Substitutions in a minibinder against L-rhamnose mutarotase

The target is L-rhamnose mutarotase from Propionibacteriaceae: MPRYCLRGQVRPDQVAEYRRVHTEVWPEMLAALRDAGWHDYSLYVGDDGVLVGFVSTDAGDDLDAIQRRVQGPVNDRWQRSVAALFASEGAPDQAWQVLPEVFHLD

The starting binder has 77 residues: MKEIIARLLRVNHKFMQWVEDEALADAVEKEFKRLLYLAQNTSGSEEEDERIRKQAEKFIAETEAIIAILIAEKAAQ

Structure prediction before any mutation:
């Protein structure tokens, strides 16, 4: 199953708020992610704001496909609702840097 | 100013969960962004900070009232 590593950056002074909003992700946003094929999706944020995400897809999918399928009114409002926590402008899910895998152990 | 910034972020986050009308979303978001910018880039004078805080508090209260209406409308469907 394809798995992707995503890197982003939260403003260091907003890390606490970033953590808080992710303790109560909207039920409709969770449903949108699941329906779009986001599997084993985990986000990690350090105190310096470095953000790392991991997500798996079904064998016939890739990151582009699941990013396309999650688009819609719910995701648009979610991205707008958290955008100010990031230094970059625009929707945070459009600012991910995809990191290549360099090692894997079964 | 950290406290008012946190309150602005929270009210906008909750508002975006409940709003469906794009024109309303855009209007509230525009004012949110304006106030957030002022709060994050204040000169630091007591007079300016208090003026910004007062505007932000009014916006927060108005937006909370809008959220309450939106929640009630959804529950009636």
């Amino acid at each position: 199953m394809p798995r992707y590593c995503l890197r982003g950056q939260v403003r260091p002074d907003q890390v606490a708020e970033y953590r808080r909003v992710h303790t109560e992700v909207w039920p409709e946003m969770l449903a949108a992610l699941r329906d779009a094929g986001w599997h084993d999706y985990s986000l990690y944020v350090g105190d310096d704001g470095v953000l790392v995400g991991f997500v798996s897809t079904d064998a016939g999918d890739d990151l582009d496909a699941i990013q396309r399928r999650v688009q819609g009114p719910v995701n648009d409002r979610w991205q707008r609702s958290v955008a100010a926590l990031f230094a970059s402008e625009g929707a945070p899910d459009q600012a991910w840097q995809v990191l290549p895998e360099v090692f894997h152990l079964d | 100013m950290k406290e008012i910034i946190a309150r602005l972020l929270r009210v906008n986050h909750k508002f975006m969960q409940w709003v469906e009308d794009e024109a309303l979303a855009d209007a509230v978001e525009k004012e949110f962004k304006r106030l957030l910018y002022l709060a994050q880039n204040t000169s630091g004078s007591e007079e300016e900070d208090e003026r910004i805080r007062k505007q932000a508090e009014k916006f927060i209260a108005e937006t909370e009232a809008i959220i309450a209406i939106l929640i009630a409308e959804k529950a009636a469907q």

The site is mostly helical. On the binder's first helix, His13 nestles among target Val21, Trp26, Trp78 and Ser81, while Met16 lies against target Trp26, Arg77, Arg80 and Ser81. Binder Leu9 meets target Leu85, and binder Arg10 pairs with target Glu17. From the second helix, Glu22, Asp26 and Glu29 form salt bridges with target Arg80, and binder Phe32 covers target Ala84.

All structures and binding effects here are computed, not measured. Each candidate is made from and compared with the reference, the best design so far.

What happens with N12S and M16G, both on the first helix? Predicted binding is far weaker. Binder Asn12 only grazes the target, whereas glycine removes the whole Met16 side chain and tends to loosen helices. That may be the larger cost, but the candidate has no reliable bound structure and the substitutions are not separated.

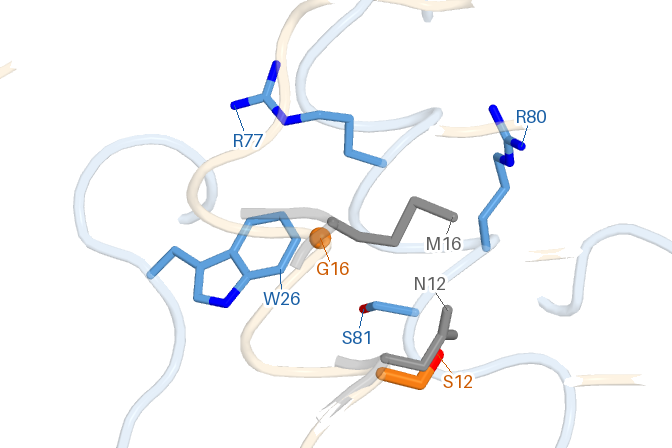
N12S and M16G near target Trp26, Arg77, Arg80 and Ser81, with old side chains gray, new ones orange and target residues blue. Only one of the repeated predictions is pictured each time, with dashes for its possible hydrogen bonds; the text follows the consensus of the predictions, so the two can differ.

How does E22I fare on the second helix? It is predicted to impair binding. Isoleucine removes a negative charge near target Asp76, but gives up the salt bridge to target Arg80 and finds no lasting contact. Binder Glu29 also stops packing against that arginine. The attraction apparently outweighs the repulsion.

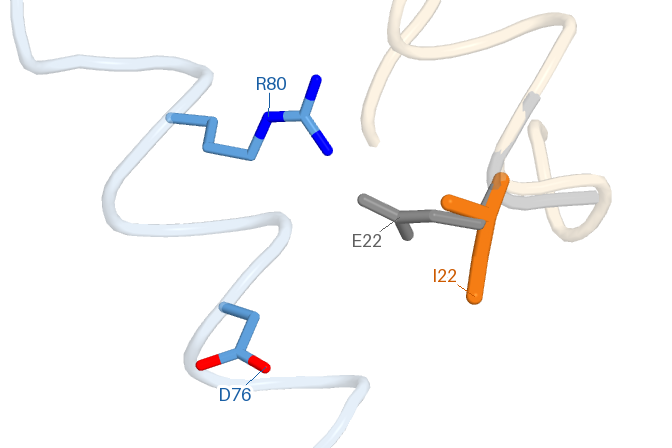
E22I beside target Asp76 and Arg80.

What about N12Q on the first helix with A25Y on the second? The pair brings a large predicted loss. Binder Gln12 stays marginal, while Tyr25 presses on target Arg80, which alanine hardly reaches. Binder Glu22 and Asp26 lose their salt bridges, suggesting that the ring disturbs the acids around the arginine, though neither substitution is tested alone.

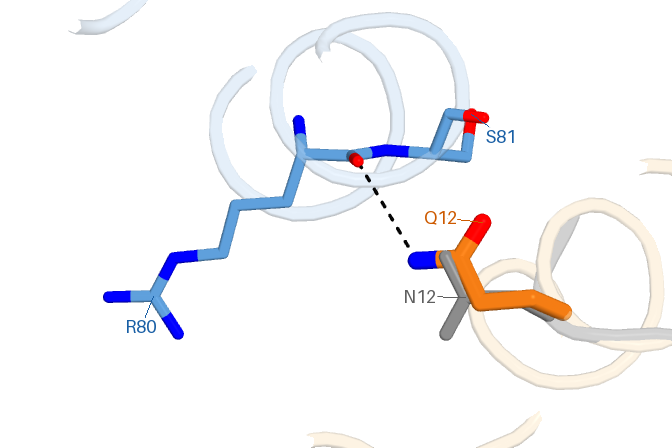
N12Q beside target Arg80 and Ser81.

Does E29W, on the second helix, change anything? Predicted affinity is about the same. Tryptophan lies against target Arg80 and Ala83, and binder Asn12 gains a hydrogen bond to the Arg80 backbone. These contacts may offset the salt bridges lost from binder positions 26 and 29.

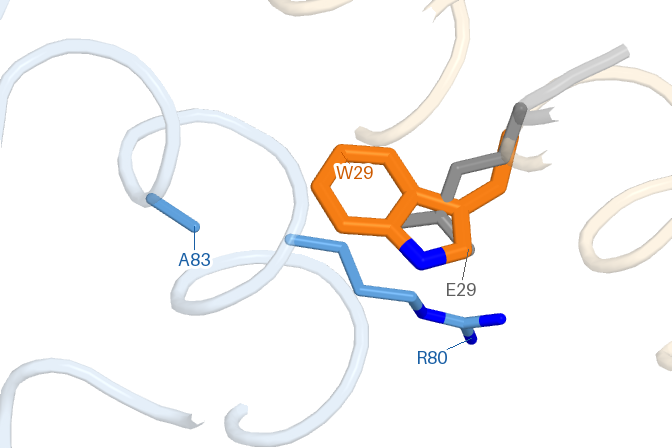
E29W with target Arg80 and Ala83.

What do M16L and Q17M do together on the first helix? They make a much poorer predicted binder, so the starting design remains the reference. Binder Leu16 keeps the backbone hydrogen bond to target Arg77 but no longer packs against it. Binder Met17 touches target Trp26, as glutamine does. Such a modest contact change does not fully explain the loss.

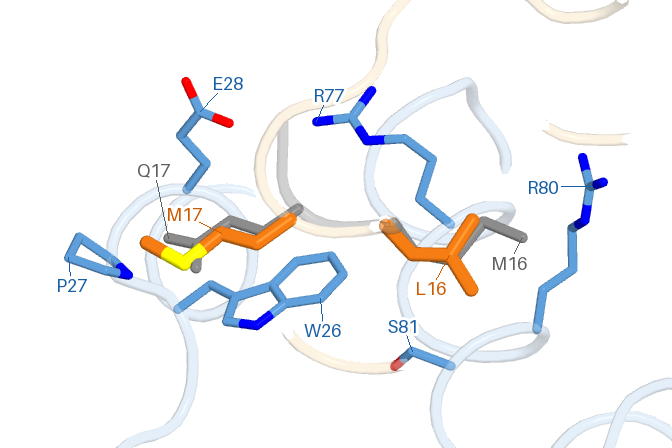
M16L and Q17M among target Trp26, Arg77, Arg80 and Ser81.

What is the effect of M16F? It gives a predicted gain and becomes the reference. Phenylalanine meets the same target residues as methionine, and its flat, rigid ring probably fits better against Trp26 and the arginine side chains. A backbone hydrogen bond to target Arg77 passes from binder Val19 to Gln17, and binder Glu29 keeps its salt bridge but loses its packing.

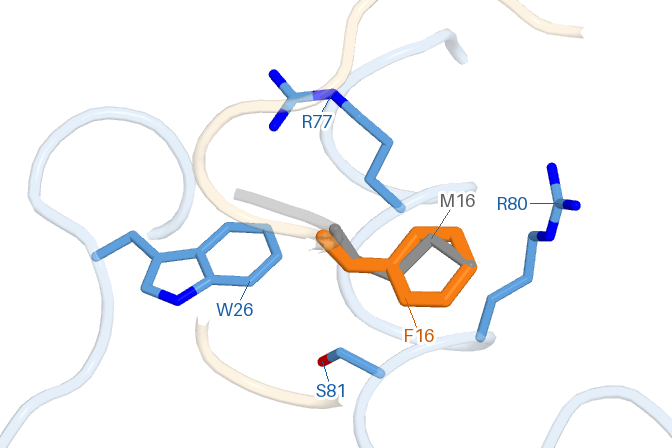
M16F among target Trp26, Arg77, Arg80 and Ser81.

How does F16Q compare? Predicted affinity is much lower. Glutamine keeps the ring's neighbors and adds a hydrogen bond to target Arg80, but binder Glu22, Asp26 and Glu29 all lose their salt bridges to it. The new bond seems poor compensation for those charge pairs and a nonpolar ring.

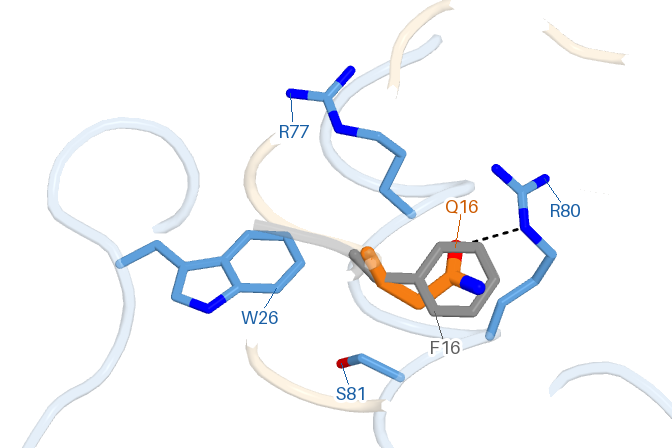
F16Q among target Trp26, Arg77, Arg80 and Ser81.

And F16Y? This candidate is a far poorer predicted binder. Tyrosine retains the contacts of phenylalanine and adds a hydrogen bond to target Arg80, so contacts alone do not explain it. As with glutamine, partly burying a polar group may cost more than the bond returns.

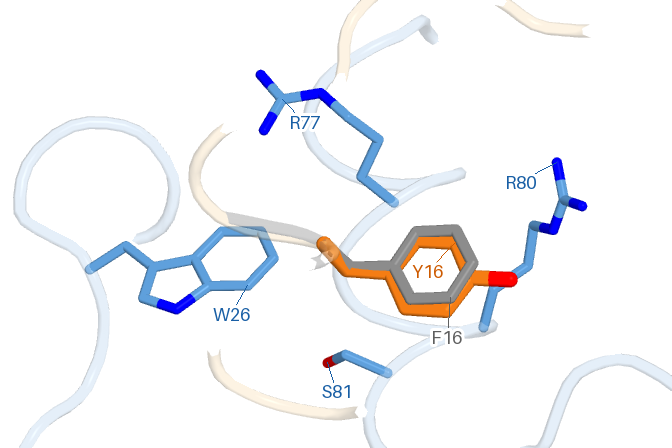
F16Y among target Trp26, Arg77, Arg80 and Ser81.

What follows from R10F with F16V on the first helix? A large predicted loss follows, and the binder cannot be placed with confidence. The first substitution removes the charge that pairs with target Glu17. The second swaps the ring beside target Trp26 for a short, branched side chain less suited to a helix. Either could contribute.

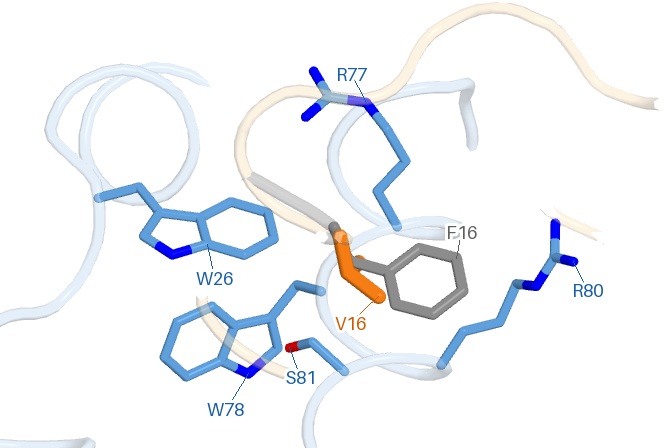
F16V laid onto the earlier design's pose, with target Trp26, Arg77, Trp78, Arg80 and Ser81.

How does the second helix take A25V with E29K? Predicted binding is much weaker, again without a dependable bound structure. Lysine puts a positive charge where binder Glu29 pairs with target Arg80, so repulsion is plausible. Valine adds bulk near the same arginine and may share the blame.

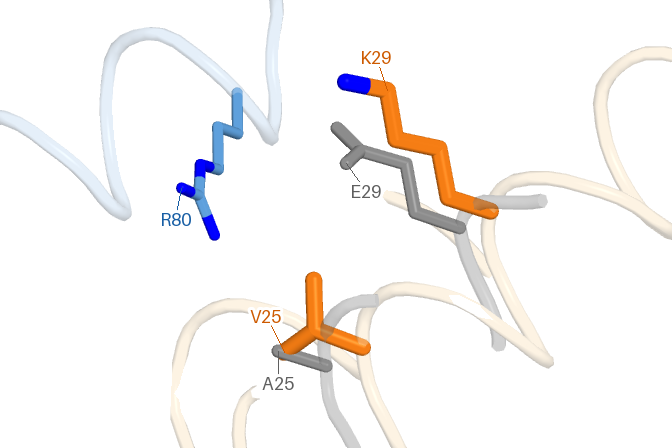
A25V and E29K beside target Arg80.

Does N12F make a difference? Predicted binding is essentially unchanged, and the reference keeps Asn12. The ring rests on target Ser81, which asparagine only brushes, but this added contact brings no evident benefit.

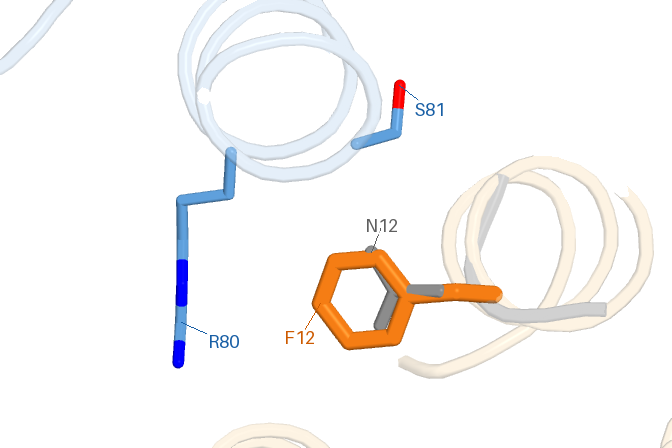
N12F beside target Arg80 and Ser81.

What comes of lengthening a second-helix acid with D26E? Predicted affinity holds about level. Aspartate forms a salt bridge with target Arg80, while glutamate scarcely contacts it. This bridge seems dispensable while binder Glu22 and Glu29 keep theirs.

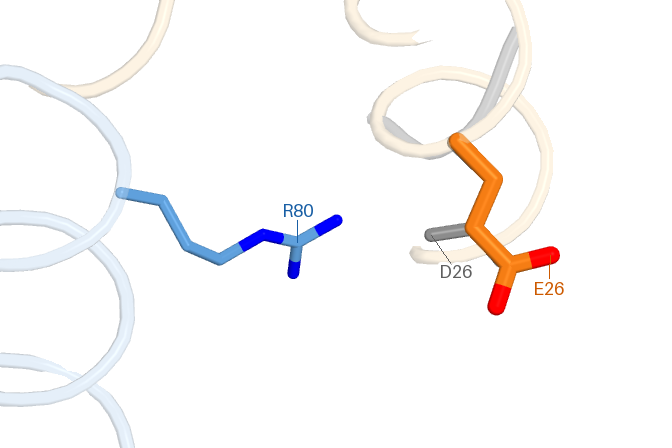
D26E beside target Arg80.

How does W18Y fare on the first helix? It is a comparable predicted binder and is not kept. Both rings merely skim target Arg77, so the position probably contributes little to the interface.

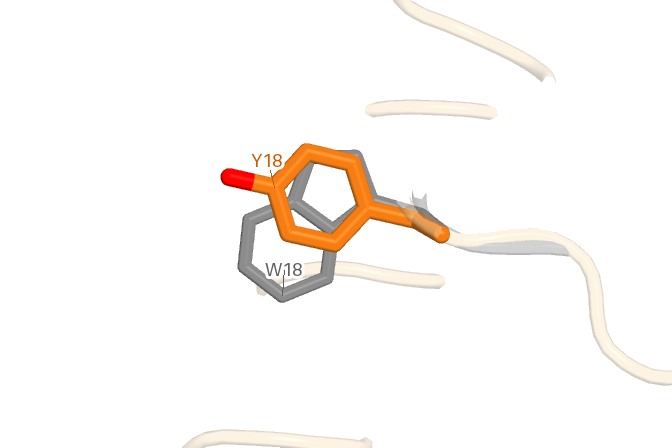
W18Y, with no target residue close enough to be drawn.

What does Q40R do on the second helix? It is predicted to improve binding, and joins M16F in the reference. Glutamine hardly reaches target Arg11 and Gln14, whereas arginine lies against Arg11 and donates a hydrogen bond to the backbone of target Ala84. These contacts apparently outweigh the closeness of two positive charges.

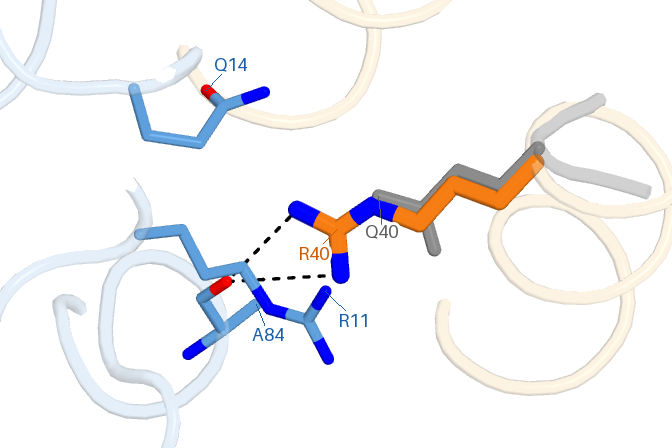
Q40R with target Arg11, Gln14 and Ala84.

What about A6L on the first helix with A65K on the third? Predicted affinity is higher, and both enter the reference. Neither alanine has a lasting target contact. Binder Leu6 now reaches target Glu17, whose carbon stem offers nonpolar surface, while binder Lys65 remains unengaged. Leucine is the likelier contributor, but no candidate isolates it.

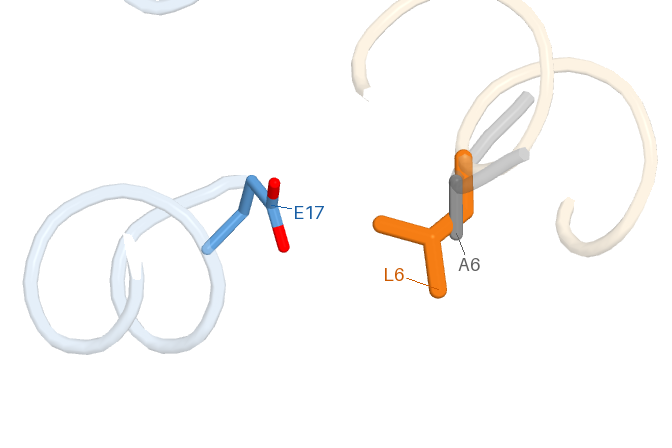
A6L beside target Glu17.

Does removing a charge with D26N matter? There is no clear change in predicted binding, and the reference keeps Asp26. A hydrogen bond replaces the salt bridge to target Arg80, and binder Asn12 gains one to that arginine's backbone. A neutral polar partner appears sufficient here.

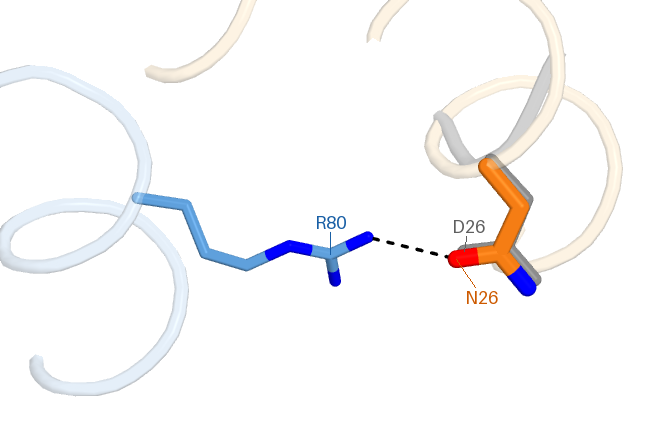
D26N beside target Arg80.

What happens when R40Q restores the glutamine? Predicted binding is weaker, so binder Arg40 stays. The packing against target Arg11 and the hydrogen bond to target Ala84 disappear, and binder Leu9 also loses touch with Ala84. This supports the idea that arginine's reach is useful here.

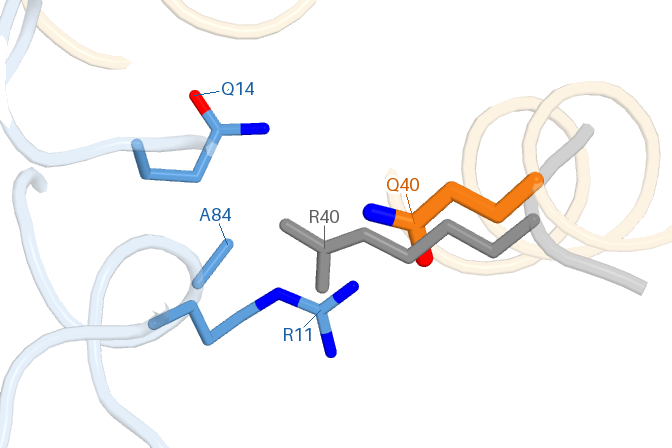
R40Q with target Arg11, Gln14 and Ala84.

How does F16L compare with the reference? It gives a predicted loss and is set aside. Leucine still touches target Arg77, Arg80 and Ser81, but loses target Trp26 and the backbone hydrogen bond to Arg77. Binder Leu9 slips from target Ala84. Hydrogen bonds gained from binder His13 to target Trp26 and from binder Val19 to target Arg77 seem not to make up for the ring.

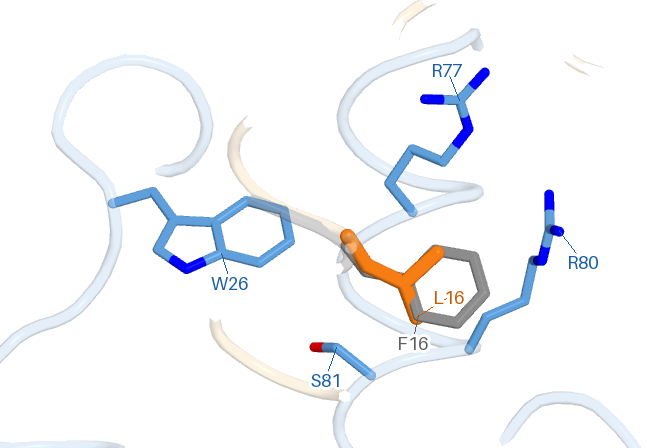
F16L among target Trp26, Arg77, Arg80 and Ser81.

The best design carries A6L, M16F, Q40R and A65K. It is a far better predicted binder than the start, with a confidently modelled interface.

Its sequence is: MKEIILRLLRVNHKFFQWVEDEALADAVEKEFKRLLYLARNTSGSEEEDERIRKQAEKFIAETEKIIAILIAEKAAQ

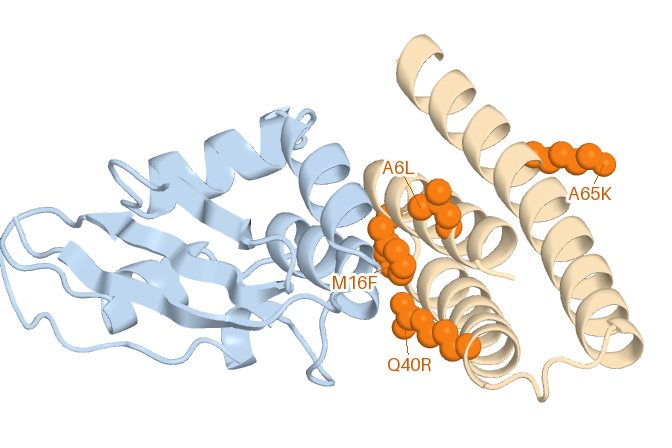
The final complex, with the target pale blue, the binder pale orange and side chains that differ from the start as orange spheres.

Against this target, the predictions favor phenylalanine at binder position 16, set against target Trp26, Arg77, Arg80 and Ser81. They also favor acids around target Arg80, notably binder Glu22, although position 26 tolerates glutamate or asparagine and position 29 tolerates tryptophan. At the edges they favor binder Arg40, reaching target Arg11 and Ala84, and binder Leu6 against target Glu17, tested only alongside Lys65. Binder Leu9, Arg10, His13 and Phe32 supply further nonpolar packing, a salt bridge and hydrogen bonding, though none is varied alone.

The predictions argue against polar or smaller side chains at binder position 16 and against trading Glu22 for isoleucine. On the less certain evidence of paired substitutions, they also discourage bulk at binder position 25 and a positive charge at position 29, both beside target Arg80.